# Minibinder designs against a PIN family toxin component

The target was a putative toxin-antitoxin system toxin component of the PIN family.

Target sequence: MKVTVDTNFLISATQWDYSVAHKLLKKFILSDAKIFITQDILDETAEVLERDFEYSKNEAKNIIEKILLFAKLIEPKQKVEIIKDDPDDNKVIECAIEPSSHYIVTYDGHLLKLKEYKGIKIMKPEGILRSFSH

Starting binder sequence: KLISFIKKIAKGKSVKLPESELRKKAEKFMKENGLDASVDDFVKDLKSVIELYRKGKDREMVKRLIEIFDFKYINNLPASEIFGE

This is the structural model for those sequences.
Amino acid sequence: MKVTVDTNFLISATQWDYSVAHKLLKKFILSDAKIFITQDILDETAEVLERDFEYSKNEAKNIIEKILLFAKLIEPKQKVEIIKDDPDDNKVIECAIEPSSHYIVTYDGHLLKLKEYKGIKIMKPEGILRSFSH
Amino acid sequence: KLISFIKKIAKGKSVKLPESELRKKAEKFMKENGLDASVDDFVKDLKSVIELYRKGKDREMVKRLIEIFDFKYINNLPASEIFGE
């Protein structure tokens, strides 16, 4: 299974033990799901960790390195301008197109309104977690 | 709890805990936390995680922690044990 995640997913999964994002990340790790991210997503994640969680630069770097144990860093080649209300959401779509992800996992309302783009399903973490029924 | 216990043992990379002492600590932990499982199985699973940690196999160690301890012994492995120091 190939999934693309955004900054808010990474923050929720790494910082809150009882979040659905944390539970889902563990399911992805156990199933060897391929998790795709970009440098822009990692940079934003590090910025949020330092600014909002008051991690030192080294502490934030350590968290990013551990994310990279399970996530694959990709460089998108195609540019997308589907979402006009928030151009930064197009970067998440670009991340999903490059490796042909099956899902975009997000809480972002603009992305969720699309429901699907080029066969890529856009879902909340809760929606995907339910698909791990035995 | 279990993760604090593993972290203490695992951080002693250069100092190997004797088998009998590891078993005693594991029994105490299991009793204090109401784990109704085989002490031998718990010690075996605990050793497999510690070995991966000592070898520097961080990806495998985290996957093993989740596979065994989160789903077998613990219901929610803390994010700080996966992504923190």

All structures and binding outcomes described here came from computation, not measurement.

## Design 1: phenylalanine 83 to tyrosine

Changing the binder's phenylalanine 83 to tyrosine was expected to reduce affinity sharply relative to the starting design. In helix 5, Phe83 had rested against the target's Thr14, Leu25, Lys66 and Ile67. The variant could not be placed reliably on the target, perhaps because this largely nonpolar site had neither room nor a partner for a hydroxyl.

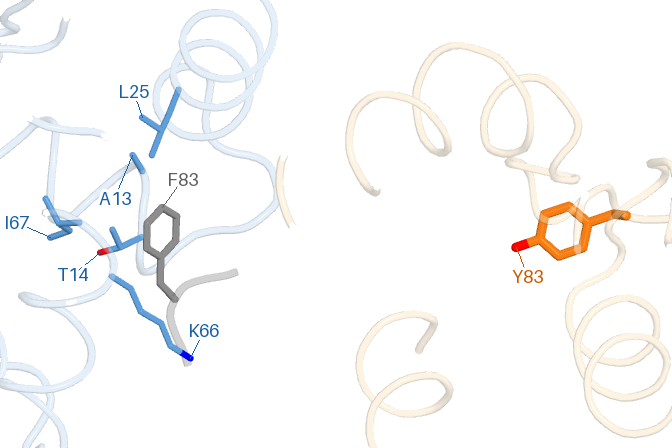
Phenylalanine 83 to tyrosine, overlaid on the earlier pose, with the old side chain gray, the new one orange and target Thr14, Leu25, Lys66 and Ile67 blue. Throughout, dashed lines are the polar contacts of just the one model drawn; the text follows the consensus of the predictions, so the two can differ.

## Design 2: glutamate 67 to methionine

With glutamate 67 changed to methionine, the design was expected to be a much weaker binder than the start. Glu67, in helix 4, had lain against the target's Leu30. Methionine might seem a natural neighbor for leucine, yet no dependable binding mode emerged, and the old contact did not explain why.

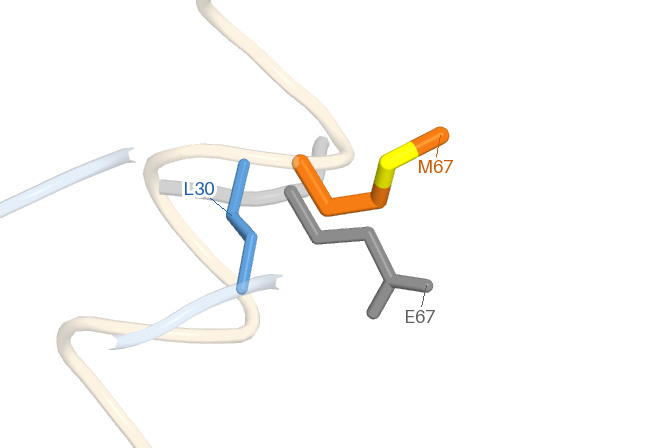
Glutamate 67 to methionine, overlaid on the earlier pose beside target Leu30.

## Design 3: aspartate 58 to serine, aspartate 70 to glutamate

Changing aspartate 58 to serine and aspartate 70 to glutamate was expected to enhance affinity greatly, making this the best design so far. Both helix 4 positions kept their target partners: Ser58 touched Leu69, and Glu70 packed against Lys26 and formed a salt bridge with it.

Elsewhere, binder Ser4 gained a hydrogen bond to target Lys66, binder Lys7 a salt bridge with target Glu65, and binder Asn76 contact with target Tyr18. Binder Glu85 lost its hydrogen bond to target Asn62. Removing a charge beside leucine or lengthening the acid's reach may have improved the fit, but their effects could not be separated.

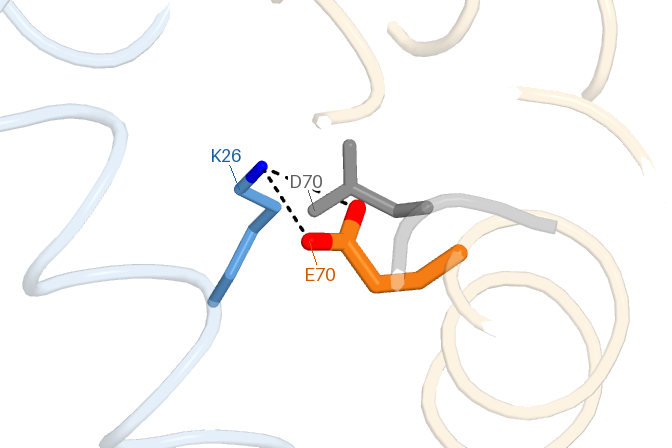
Aspartate 70 to glutamate, with target Lys26.

## Design 4: serine 58 to lysine, glutamate 70 to lysine, phenylalanine 83 to tryptophan

Serine 58 to lysine, glutamate 70 to lysine and phenylalanine 83 to tryptophan were together expected to give a far weaker binder than Design 3. No credible complex was predicted. Lys70 could have repelled the target's Lys26, Lys58 brought charge back near target Leu69, and tryptophan may have crowded the site lined by target Thr14, Leu25, Lys66 and Phe70.

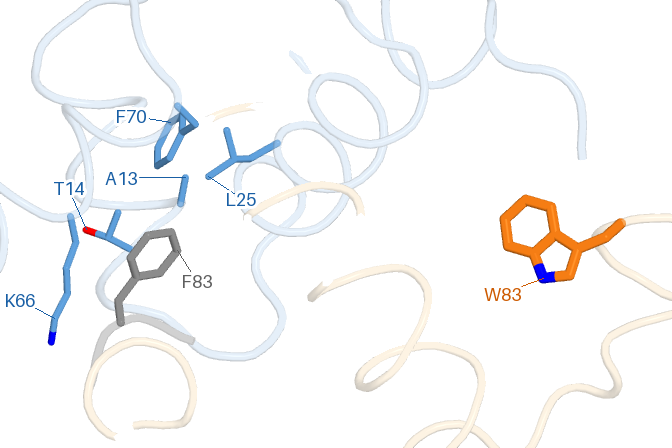
Phenylalanine 83 to tryptophan, overlaid on the earlier pose among target Thr14, Leu25, Lys66 and Phe70.

## Design 5: glutamate 81 to leucine

Glutamate 81 to leucine was expected to enhance affinity over Design 3, and this became the best design so far. Neither side chain at this helix 5 position touched the target consistently, so any benefit was presumably indirect. Binder Ser58 gained a hydrogen bond to the backbone of target Leu69, binder Arg59 reached target Ile29, and binder Glu85 recovered its bond to target Asn62. Binder Val62 lost contact with target Phe70.

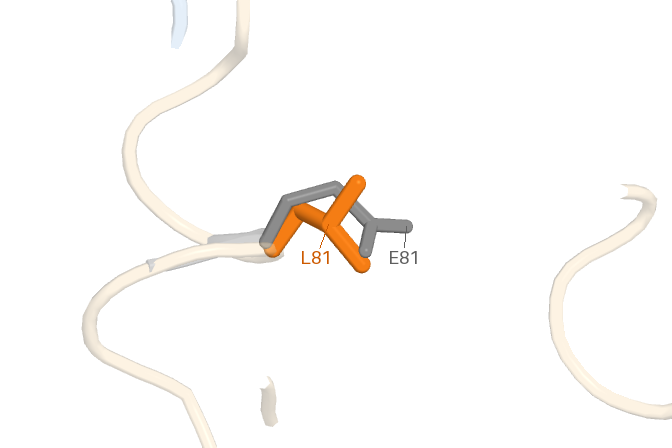
Glutamate 81 to leucine, with no target residue close enough to draw.

## Design 6: phenylalanine 5 to leucine

Changing phenylalanine 5 to leucine was expected to leave affinity about the same, so Design 5 was kept. This helix 1 position had no lasting contact with the target before or after.

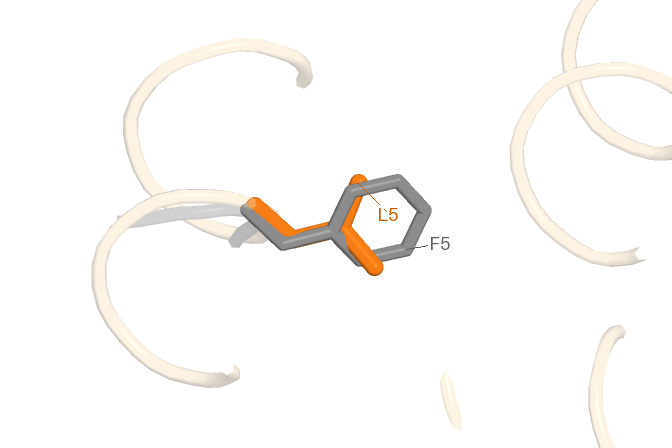
Phenylalanine 5 to leucine, with no target residue nearby.

## Design 7: lysine 44 to aspartate

With lysine 44 changed to aspartate, the design was expected to bind much like Design 5, which remained the best design so far. Neither residue engaged the target from this spot in helix 3. Binder Glu85 lost a salt bridge with target Lys66, apparently at little cost.

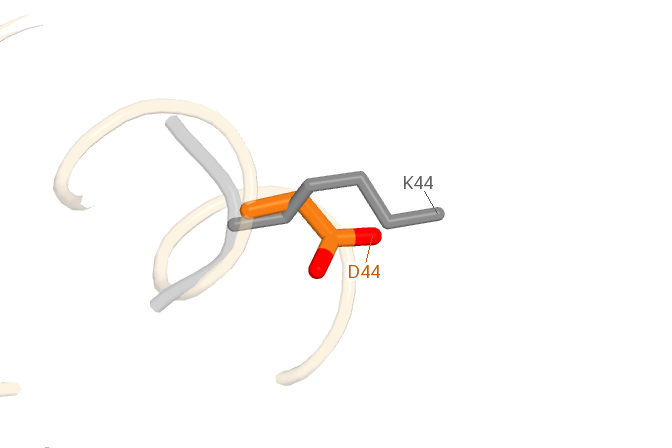
Lysine 44 to aspartate, with no target residue in range.

## Design 8: lysine 63 to asparagine, serine 80 to arginine

Lysine 63 to asparagine with serine 80 to arginine was expected to reduce affinity greatly from Design 5, and the binder's placement became uncertain. In helix 4, Lys63 had stretched across the target's Ile29 and Leu30 to form a salt bridge with Asp32, a role that short, neutral asparagine could hardly fill. In helix 5, Ser80 had hydrogen bonded to target Asp17 through both backbone and side chain. Arginine, despite its complementary charge, may have been too long there. Either change could have been responsible.

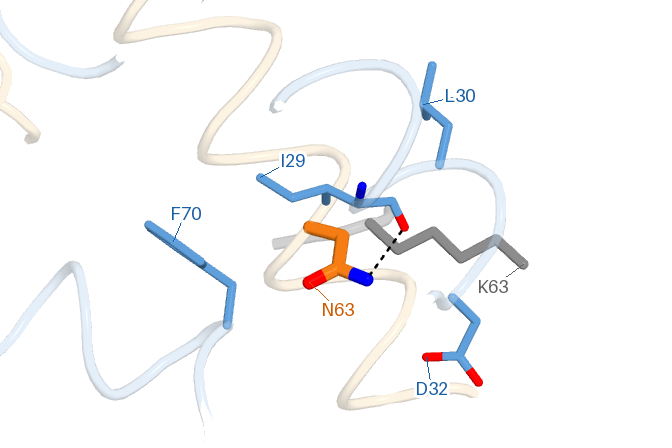
Lysine 63 to asparagine, with target Ile29, Leu30 and Asp32.

## Design 9: arginine 59 to glutamine

Little change in affinity was expected from arginine 59 to glutamine, and Design 5 stood. From helix 4, Arg59 had touched the target's Ile29 and hydrogen bonded to the backbone of Phe28 and Ala33. Glutamine gave these up but kept the packing against target Phe70 and the backbone-to-backbone bond with target Leu69. It also bonded to Phe70's backbone, which may have compensated.

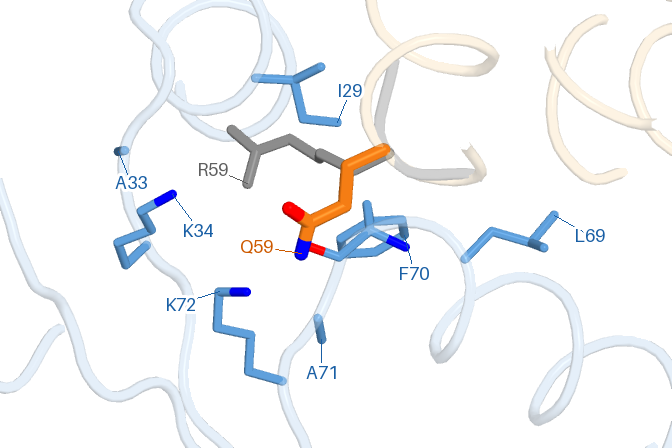
Arginine 59 to glutamine, with target Ile29, Ala33, Leu69 and Phe70.

## Design 10: asparagine 75 to aspartate

Asparagine 75 to aspartate was expected to yield a binder comparable to Design 5 and was not carried forward. Neither side chain at this loop position made persistent contact with the target, which probably explained why the added charge mattered little.

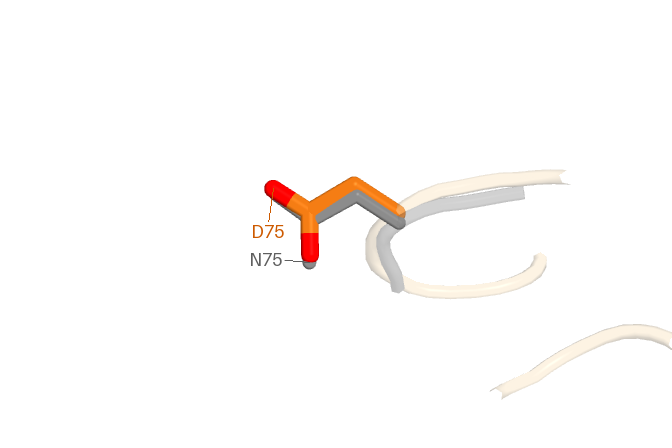
Asparagine 75 to aspartate, with no target residue close by.

## Design 11: valine 62 to leucine, alanine 79 to isoleucine

Changing valine 62 to leucine and alanine 79 to isoleucine was expected to make a much weaker binder than Design 5. In helix 4, Leu62 kept contact with the target's Ile29 but traded Leu69 for Phe70. In helix 5, Ala79 had nestled against target Thr14, Asp17 and His22. Isoleucine kept these neighbors and added Ala13, but lost the backbone hydrogen bond to His22 and part of the bonding to Asp17.

Binder Ser58 and Arg59 also lost their hydrogen bonds to target Leu69, and binder Glu70 stopped packing against target Lys26. One or both larger side chains may have pushed the binder out of its close fit.

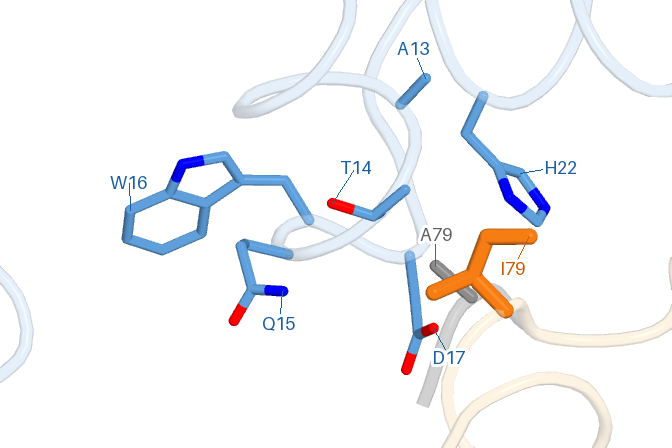
Alanine 79 to isoleucine, with target Ala13, Thr14, Asp17 and His22.

## Design 12: isoleucine 66 to arginine, proline 78 to isoleucine

A steep drop in affinity from Design 5 was expected for isoleucine 66 to arginine with proline 78 to isoleucine. The modelled complex was unreliable. Ile66, in helix 4, had packed against the target's Lys26, Ile29 and Leu30, where arginine would bring positive charge to a greasy patch beside a lysine. Pro78 had touched target Asp17 and Tyr18, and its ring may have held the binder's loop in shape. Neither change was tested alone.

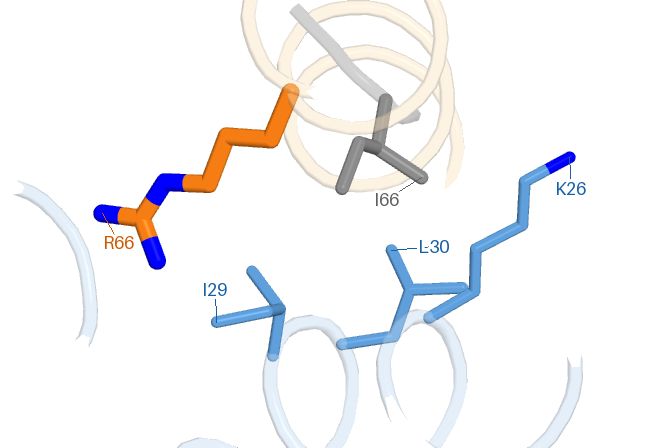
Isoleucine 66 to arginine, with target Lys26, Ile29 and Leu30.

## Design 13: lysine 63 to glycine, glutamate 70 to aspartate, phenylalanine 83 to tyrosine

Combining lysine 63 to glycine, glutamate 70 to aspartate and phenylalanine 83 to tyrosine was expected to reduce affinity severely against Design 5. No convincing binding mode remained. Glycine removed the side chain that paired with the target's Asp32 and may have loosened helix 4. Asp70 had paired with target Lys26 in the starting design, so it seemed the least likely cause. Tyr83 had been enough for a large predicted loss in Design 1.

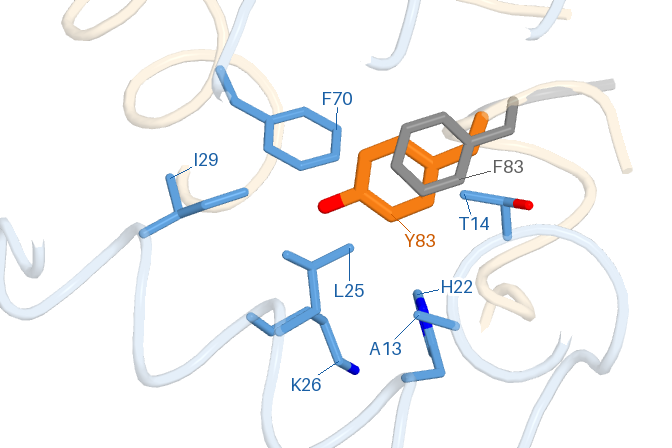
Phenylalanine 83 to tyrosine, overlaid on the earlier pose near target Thr14, Leu25 and Phe70.

## Design 14: glutamate 85 to aspartate

Glutamate 85 to aspartate was expected to have little effect on affinity, leaving Design 5 in place. The shorter acid at the binder's C-terminus kept the salt bridge with the target's Lys66 but lost the hydrogen bond to Asn62. Binder Arg59 also let go of target Phe28 and Ile29, again suggesting that those contacts were dispensable.

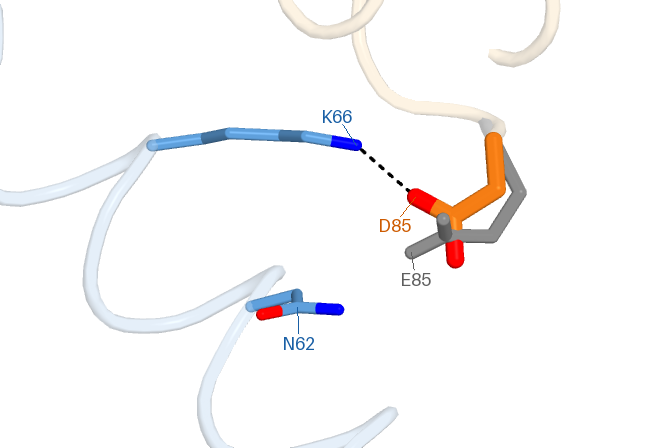
Glutamate 85 to aspartate, with target Asn62 and Lys66.

## Design 15: lysine 63 to leucine, alanine 79 to glycine

With lysine 63 changed to leucine and alanine 79 to glycine, the design was expected to be a far weaker binder than Design 5. Its position on the target could not be resolved. Leucine might have suited the target's Ile29 and Leu30 but could not form a salt bridge with Asp32. Glycine removed the methyl group near target Thr14, Asp17 and His22 and may have made helix 5 too flexible.

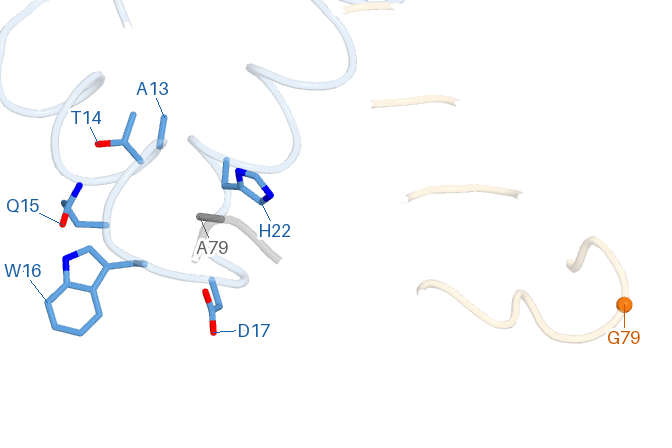
Alanine 79 to glycine, overlaid on the earlier pose near target Thr14, Asp17 and His22.

## Design 16: phenylalanine 5 to leucine, lysine 7 to leucine, phenylalanine 71 to glutamate

Phenylalanine 5 to leucine, lysine 7 to leucine and phenylalanine 71 to glutamate were together expected to enhance affinity over Design 5, and all were kept. In helix 1, Leu7 only grazed the target's Glu65, while binder Lys11 took over the salt bridge Lys7 had made. Binder Tyr53 gained contact with target Leu69. Binder Arg59 and Glu70 stopped packing against target Ile29 and Lys26, respectively, and binder Glu85 lost its salt bridge with target Lys66.

Positions 5 and 71, the latter in helix 4, stayed clear of steady target contact. Leu5 alone had made little difference, which pointed to the other changes or the combination, though the contacts did not settle the cause.

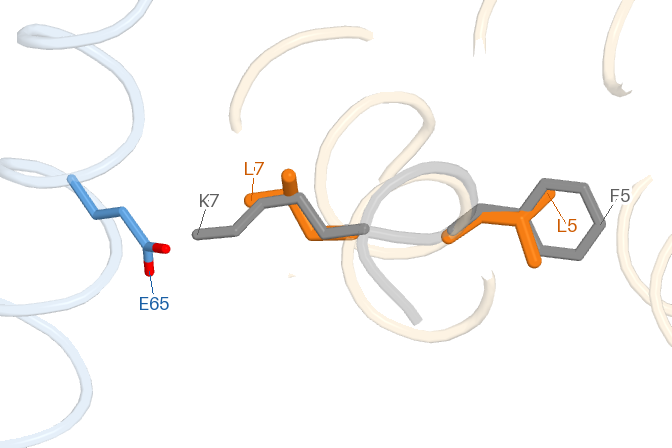
Lysine 7 to leucine and phenylalanine 5 to leucine, with target Glu65.

## The final design

Design 16 was the best overall, with a confidently modelled interface, and was expected to be a much stronger binder than the start. It carried Leu5, Leu7, Ser58, Glu70, Glu71 and Leu81.

Final binder sequence: KLISLILKIAKGKSVKLPESELRKKAEKFMKENGLDASVDDFVKDLKSVIELYRKGKSREMVKRLIEIFEEKYINNLPASLIFGE

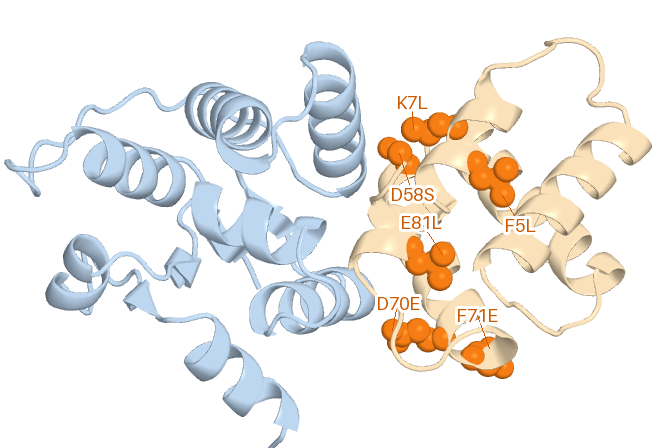
The final complex, with the target pale blue, the binder pale orange and side chains that differ from the start as orange spheres.

## What this target wants from a binder

The predictions favored an interface carried by binder helix 4, the following loop and helix 5. On helix 4, nonpolar Val62 and Ile66 covered the target's Ile29 region, flanked by a long positive side chain at 63 for target Asp32 and an acid at 70 for target Lys26. Small, neutral Ser58 sat by target Leu69, and Glu67 by target Leu30.

Further along, the predictions favored compact Pro78, Ala79 and Ser80 around the target's Asp17, with backbone hydrogen bonds intact, and phenylalanine at 83 against target Thr14, Leu25 and Phe70. On helix 1, a lysine paired with target Glu65, from position 11 in the final design. Leucine was preferred at 81 despite lying off the interface, while binder positions 5, 44, 59, 75 and 85 tolerated the changes tried.

The clearest things to avoid were tyrosine at 83 and methionine at 67, each expected to reduce affinity greatly on its own. Combined changes also argued, less directly, against removing Lys63 or Pro78, placing positive charge at 58, 66, 70 or 80, enlarging 62 or 83, and moving away from alanine at 79.